How does a small protein grip a surface where greasy side chains, charged groups and backbone in need of hydrogen bonds lie side by side? Covering the hydrocarbon is generally favorable, but any polar group stripped of water needs a new partner. That is the problem posed by our target, an HPr-rel-A system PqqD family peptide chaperone from Sphingomonadaceae.

The target sequence: MRYKVAPREALRVVPLDALTLVYHRASGITHIVDAPVPEILEALTEPLDADDLLAKLSETFDLADADPAALAARLDELAAVGLVERL

The starting minibinder, 93 residues long: SLFSQGIPFAELSPDQQRYVINIMFRVSKVFLKLQGIEGVSDDKIREVIKNAVRDALNAKEPKDPAEILHNVLSVFNPDGRRISFLDIKISRR

This is the structural model for those sequences.
Amino acid sequence: MRYKVAPREALRVVPLDALTLVYHRASGITHIVDAPVPEILEALTEPLDADDLLAKLSETFDLADADPAALAARLDELAAVGLVERL
Amino acid sequence: SLFSQGIPFAELSPDQQRYVINIMFRVSKVFLKLQGIEGVSDDKIREVIKNAVRDALNAKEPKDPAEILHNVLSVFNPDGRRISFLDIKISRR
């Protein structure tokens, strides 16, 4: 399963130091997110599966115990609310 | 960040508490702008934050910054449909 961030016109992203607000235009919902969600969305500007995403995030974060299946479950949560697309 | 660590607000240092309050104020302003909500003064936002912090400090169970922020933003989201908190964690060592 590969994932990609929602189209640029679907979201409005406002970084605010410790938190980021992600407005989803179609639903009108503002999502309040902490790291690593902003970094996940930025990495998914290109389609990636959970394993490739985890590898890419590991360039920035210390993820020694990270589980690709757990990451995939979180990506499915983001997809359910329209922040990412499942391909 | 201090919003995802589960540390009760009362257990934060005074500097950390001031930081959290500042972030809650800035988040509230941007939330209102994104939602197109007008007519809410900065003083009203500060009052809502003050009341939410006071309530959290008086609560029987400790409240962390994320819970307080949720309560703050709920004042401006009466139908409960405009806000989502996404708690996504990747393991770290």
């Amino acid at each position: 399963m590969r994932y990609k961030v929602a189209p640029r016109e679907a979201l409005r992203v406002v970084p605010l130091d410790a938190l980021t607000l992600v407005y989803h235009r179609a639903s009108g919902i503002t999502h309040i997110v902490d790291a690593p969600v902003p970094e996940i969305l930025e990495a998914l500007t290109e389609p990636l599966d959970a394993d490739d995403l985890l590898a890419k995030l590991s360039e920035t974060f210390d993820l020694a115990d990270a589980d690709p299946a757990a990451l995939a479950a979180r990506l499915d949560e983001l997809a359910a609310v329209g922040l990412v697309e499942r391909l | 960040s201090l919003f995802s660590q589960g540390i009760p607000f009362a257990e934060l240092s005074p500097d950390q508490q001031r930081y959290v309050i500042n972030i809650m104020f800035r988040v509230s302003k941007v939330f209102l702008k994104l939602q197109g909500i007008e007519g809410v003064s900065d003083d009203k936002i500060r009052e809502v934050i003050k009341n939410a912090v006071r309530d959290a400090l008086n609560a029987k169970e400790p409240k962390d910054p994320a819970e307080i922020l949720h309560n703050v933003l709920s004042v401006f989201n009466p139908d409960g449909r405009r806000i989502s908190f996404l708690d996504i964690k990747i393991s770290r060592r």

Nothing here is measured by experiment; structures and binding effects alike are computed predictions. Each step mutates the incumbent, the best binder so far.

## Step 1: Ser84

What happens when Ser84, in the binder's first strand, changes to Ile? Computed binding goes up, and this variant becomes the incumbent. Serine hydrogen-bonds to the target's His31. Isoleucine gives up that bond and a backbone bond to target Thr30, but lies against Ile29 and His31 while staying paired with Ile32. Covering more nonpolar surface plausibly pays for the loss, perhaps helped by a new salt bridge from binder Arg26 to target Asp17.

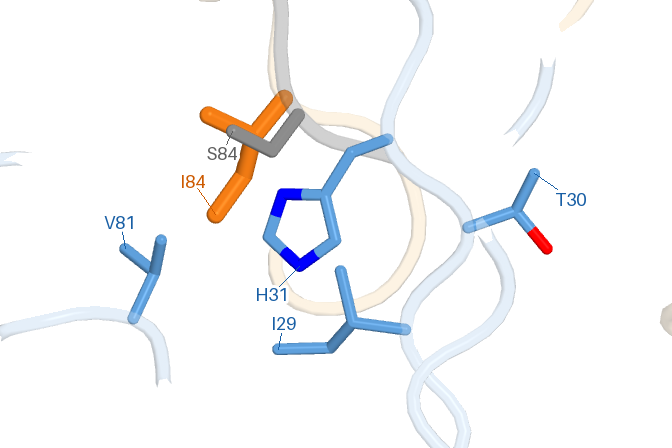
Ser84 to Ile, with the old side chain gray, the new one orange, and target Ile29, Thr30, His31 and Val81 blue. Throughout, dashed lines are the polar contacts of just the one model drawn; the text follows the consensus of the predictions, so the two can differ.

## Step 2: The chain ends

How do Ser1 to His, Phe3 to Asp and Arg93 to Tyr fare together? They underperform badly in silico. Binder residues 1 and 4 lose their hydrogen bonds to target Asp34, and residue 3 leaves target Leu19. At the other end, Tyr93 touches target Ala66 in place of Asp62 and Ala64. Releasing the amino terminus looks costly, though the blame cannot be divided.

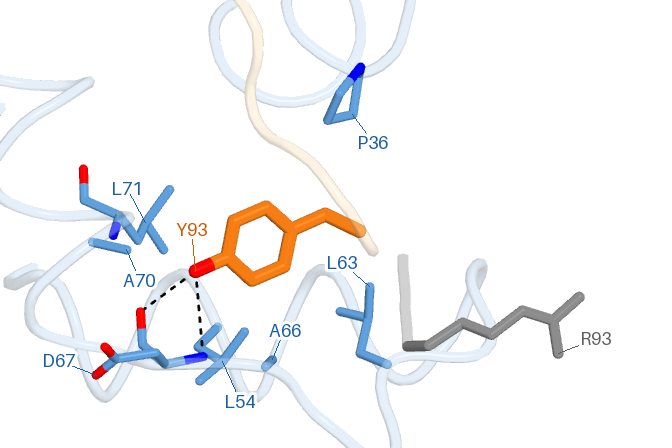
Arg93 to Tyr near target Leu63, Ala66 and Asp67, with the old binder laid onto the new pose.

## Step 3: Leu34

And Leu34 to Ser, in the binder's first helix? The calculation strongly disfavors it. Leucine nestles among the target's Arg12, Val14, Leu21 and Tyr23, whereas serine keeps only Tyr23 and adds a hydrogen bond to Thr30. That bond apparently cannot repay the loss of a well-fitted hydrophobic side chain.

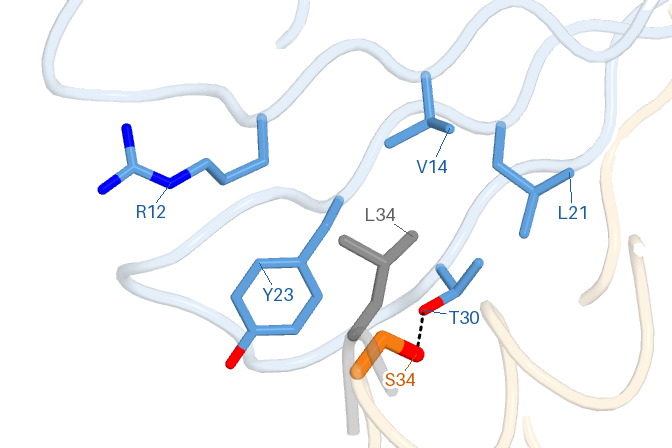
Leu34 to Ser among target Arg12, Val14, Leu21, Tyr23 and Thr30.

## Step 4: Leu69

What does Leu69 to Trp do in the binder's third helix? Computed binding goes down sharply. Either side chain touches target Ile32, so the large ring finds no new partner, while binder Ile88 loses target Val37. Crowding is a reasonable guess, but the contacts hardly explain so large a drop.

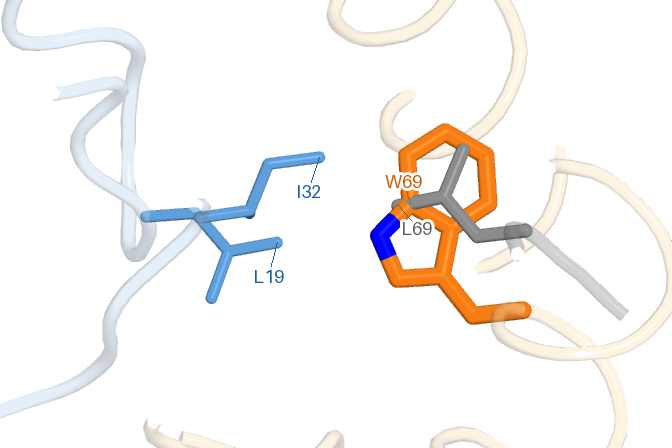
Leu69 to Trp beside target Leu19 and Ile32.

## Step 5: Ile23, Leu69 and Arg81

What if the binder takes Ile23 to Ser, Leu69 to Val and Arg81 to Lys at once? The combination outperforms the incumbent in silico, and all three mutations are carried forward. In the first helix, residue 23 leaves target Asp17 and only grazes Ala18. Val69 has no steady hold on target Ile32, and residue 81, in the first strand, stays at the fringe.

The binder also shifts, bringing its Phe3 and Tyr19 against target Ala18 and its Val27 against target Leu19, although Tyr19 loses its hydrogen bond to target Asp17. The gain may come from this reseating, and no single mutation can claim it.

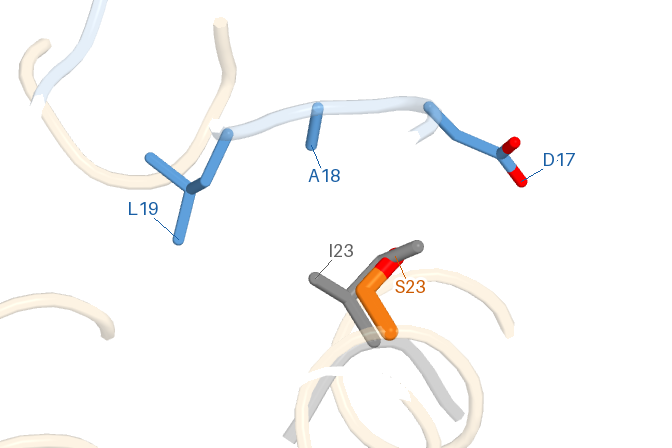
Ile23 to Ser beside target Asp17, Ala18 and Leu19.

## Step 6: Arg82, Leu86 and Lys89

Along the binder's first strand and the following loop, what comes of Arg82 to Trp, Leu86 to Lys and Lys89 to Tyr? The set is disfavored by the calculation. Trp82 rests against target Thr30 and Ile32 without the backbone bonds that arginine makes to them. Lys86 abandons target Val37 and Arg74, and Tyr89 loses the backbone bond to target Ala64. Binder residues 81 and 83 now pair with target Thr30, suggesting that the strand slips into a less suitable register.

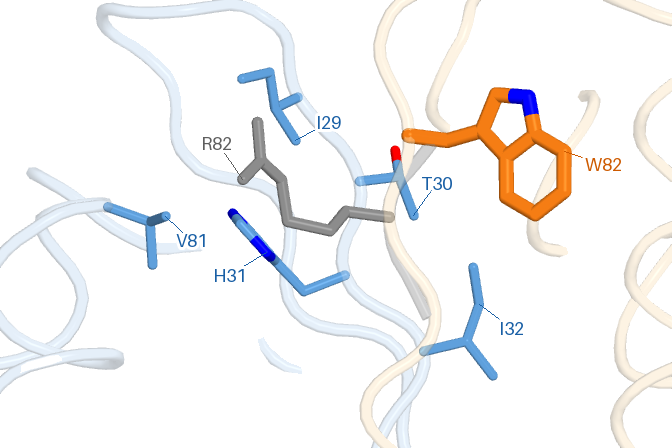
Arg82 to Trp with target Ile29, Thr30, His31, Ile32 and Val81.

## Step 7: Gln35

Back in the binder's first helix, which way does Gln35 to Met move computed binding? It goes far down. The glutamine amide hydrogen-bonds to the target's Gly28 backbone and to Thr30. Methionine, similar in size but unable to replace those bonds, leans on target Tyr23 instead, and binder Lys89 and Ile90 lose contacts too. This spot seems to call for a polar partner.

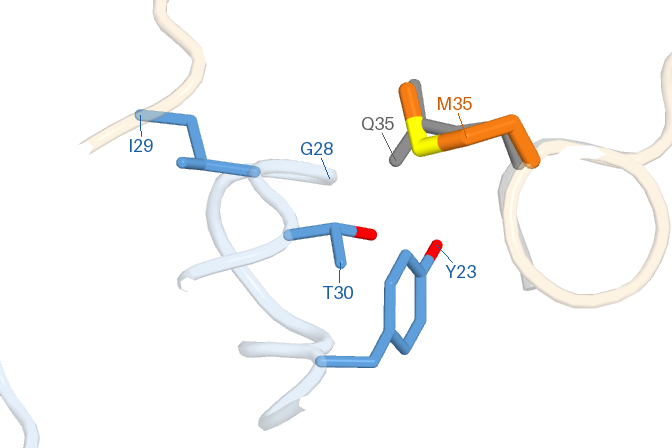
Gln35 to Met near target Tyr23, Gly28 and Thr30.

## Step 8: Phe85

What about Phe85 to Arg, just past the binder's first strand? This mutation underperforms in silico. The phenyl ring covers the target's Leu19, Val33 and Asp34, while arginine merely brushes Arg74, a like charge. Binder Lys89 also loses its backbone bond to target Ala64. The ring probably both shields nonpolar surface and steadies the loop.

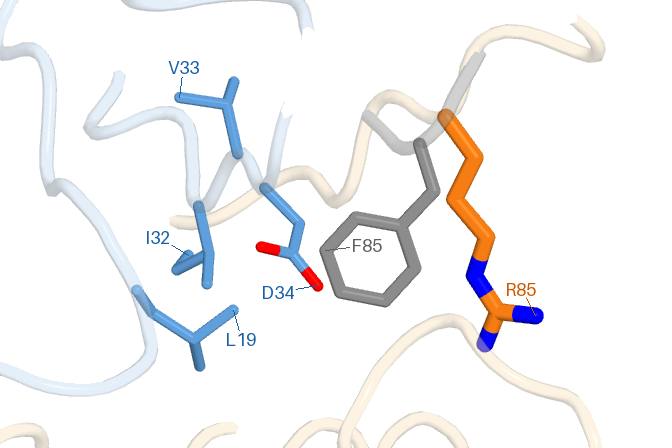
Phe85 to Arg with target Leu19, Ile32, Val33 and Asp34.

## Step 9: Arg93

What follows from reversing the charge of the binder's last side chain, Arg93 to Glu? Computed binding goes down. In the incumbent, arginine lies along target Thr60, Phe61 and Asp62 and hydrogen-bonds to the backbone of Ser58 and Phe61. Glutamate keeps none of this, only skimming target Asp65, and the pose shifts. A carboxylate cannot donate to backbone carbonyls and is probably repelled by this acidic stretch.

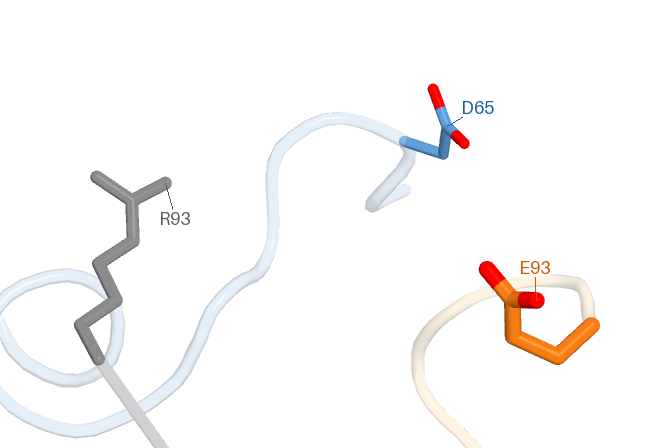
Arg93 to Glu near target Asp65, with the old binder laid onto the new pose.

## Step 10: Phe31, Arg82 and Ile84

How does the binder respond to Phe31 to Lys in its first helix, with Arg82 to Lys and Ile84 to Gln in its first strand? It underperforms by a wide margin in silico. The variant cannot be placed reliably, so its contacts are unknown. In the incumbent, Phe31 covers target Thr30, Arg82 pairs with the target's strand, and Ile84 meets target His31 and Leu78. Making hydrophobic positions polar may be the trouble, but the mutations are not tested separately.

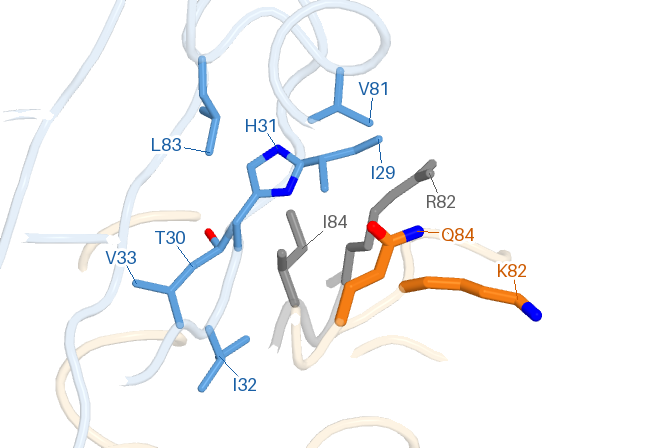
Ile84 to Gln and Arg82 to Lys along target Ile29 through Val33, with the variant laid onto the earlier design's pose.

## Step 11: Lys81

Does Lys81 to Phe, in the same binder strand, change anything? Yes, it is favored by the calculation and joins the incumbent. Like lysine, the ring makes only glancing contact with target Ile29 and Thr30, so its own contacts do not explain the result. Elsewhere, binder Tyr19 regains its hydrogen bond to target Asp17 and binder Val69 reaches target Ile32, while contacts at the amino terminus reshuffle. The benefit may be indirect.

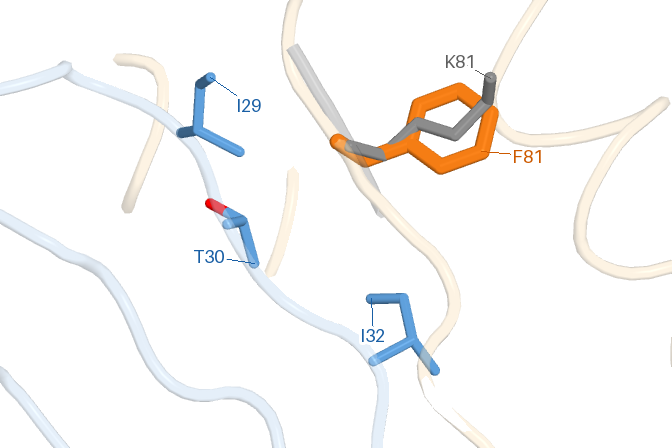
Lys81 to Phe near target Ile29, Thr30 and Ile32.

## Step 12: Asp87

What does an extra methylene do when Asp87, in the loop between the binder's strands, changes to Glu? Computed binding stays about level, and the incumbent stands. Aspartate scarcely reaches target Arg74 and glutamate has no steady partner, so there seems little to gain or lose.

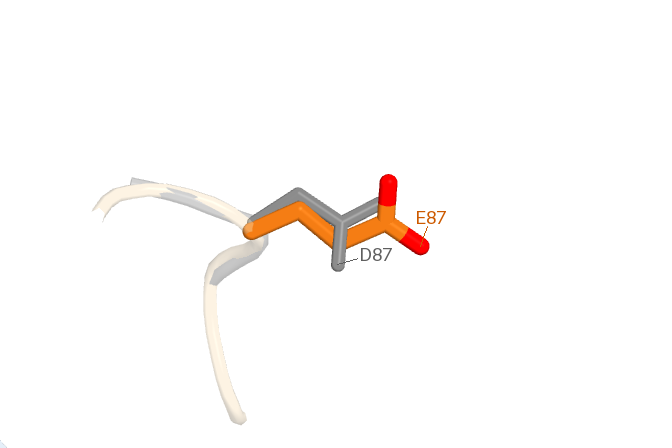
Asp87 to Glu, with no target residue close enough to be drawn.

## Step 13: Arg82

How does the binder fare with Arg82 to Val alone? It performs about the same in silico, so arginine stays. Valine gives up contact with target His31 and Val81 but still touches Ile29 and keeps the backbone bonds to Thr30 and Ile32. Valine suits strands, and the pairing appears to matter more here than the long, charged side chain.

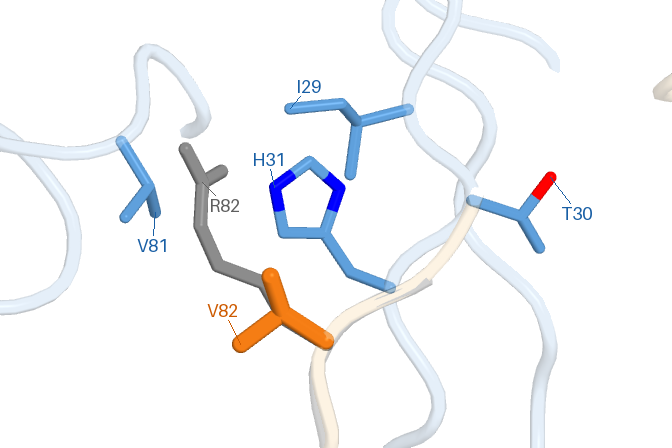
Arg82 to Val beside target Ile29, Thr30, His31 and Val81.

## Step 14: Arg93 again

What would you expect of Arg93 to His at the binder's tip? The calculation is roughly indifferent, and the incumbent is retained. Histidine still lies along target Thr60, Phe61 and Asp62, bonds to the Ser58 backbone, and replaces a salt bridge to Asp62 with a hydrogen bond. Set beside glutamate, this suggests that a donor can serve without a full positive charge.

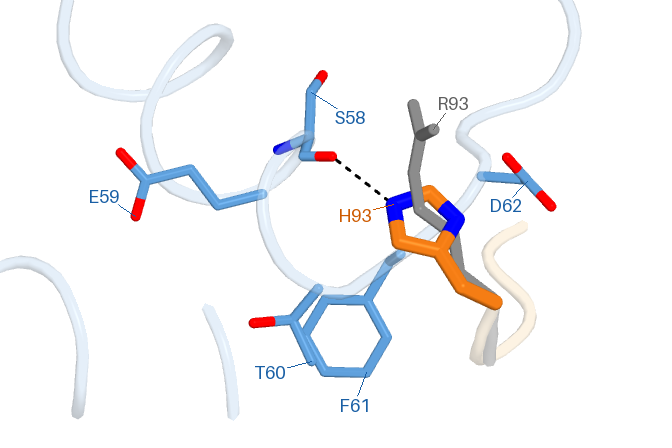
Arg93 to His with target Ser58, Thr60, Phe61 and Asp62.

## Step 15: Leu73

And Leu73 to Arg, in the binder's third helix? Computed binding goes down steeply. Arginine still touches target Ile32, but binder Val69 and Ile83 both lose hold of that residue. A charge likely disrupts this hydrophobic cluster, and a new salt bridge between binder Asp87 and target Arg74 does not make up for it.

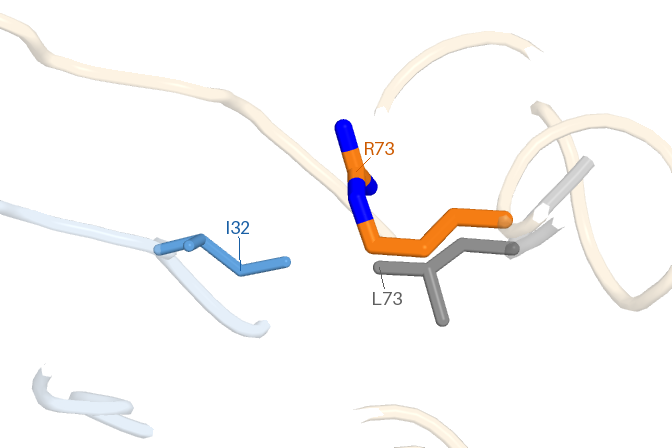
Leu73 to Arg beside target Ile32.

## Step 16: Ile83

What is the effect of Ile83 to Val in the binder's first strand? Computed binding is essentially unchanged, and isoleucine stays. Contact with target Ile32 becomes faint, but valine remains nonpolar and branched, which may be enough.

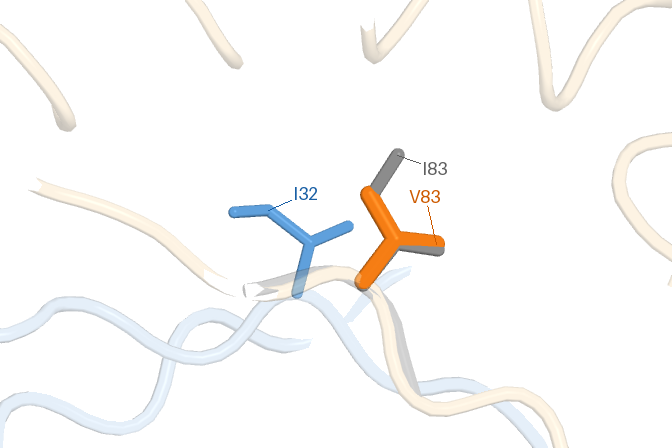
Ile83 to Val beside target Ile32.

## What this target wants

The best design overall is the variant from step 11, which far outperforms the start in silico and has a confidently predicted interface. It differs from the start by Ile23 to Ser, Leu69 to Val, Arg81 to Phe and Ser84 to Ile.

Its sequence: SLFSQGIPFAELSPDQQRYVINSMFRVSKVFLKLQGIEGVSDDKIREVIKNAVRDALNAKEPKDPAEIVHNVLSVFNPDGFRIIFLDIKISRR

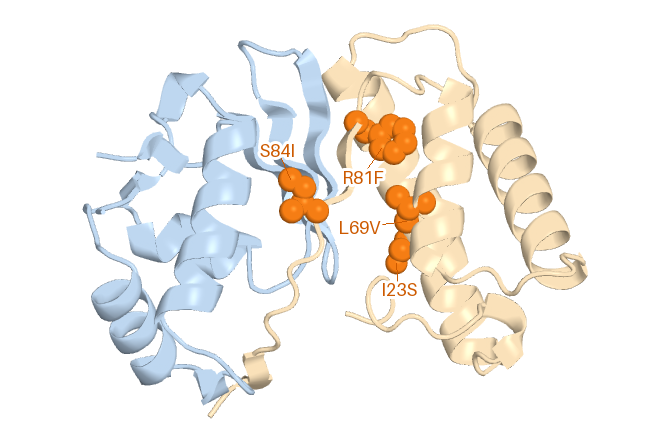
The whole final complex, with the target pale blue, the binder pale orange, and side chains that differ from the start as orange spheres.

The predictions favor a binder strand whose backbone pairs with target Thr30 and Ile32. Along it, they prefer Ile to Ser at position 84 and Phe to Lys at 81, and they accept Val at 82 or 83. They also favor hydrophobic cover: binder Leu34 against target Val14, Leu21 and Tyr23, binder Phe85 over target Leu19 and Val33, and binder Leu73, with a modest aliphatic residue at 69, around target Ile32.

For polar partners, the predictions favor the amide of binder Gln35 at target Gly28 and Thr30, and a donor such as Arg or His at binder position 93. Evidence for keeping binder Ser1, Phe3, Phe31 and Leu86 is less direct, since each changes only alongside other mutations. In the binder, the calculations argue against shrinking 34 to serine, removing the amide at 35, putting a bulky ring at 69, placing a positive charge at 73 or 85, or ending the chain with an acidic side chain.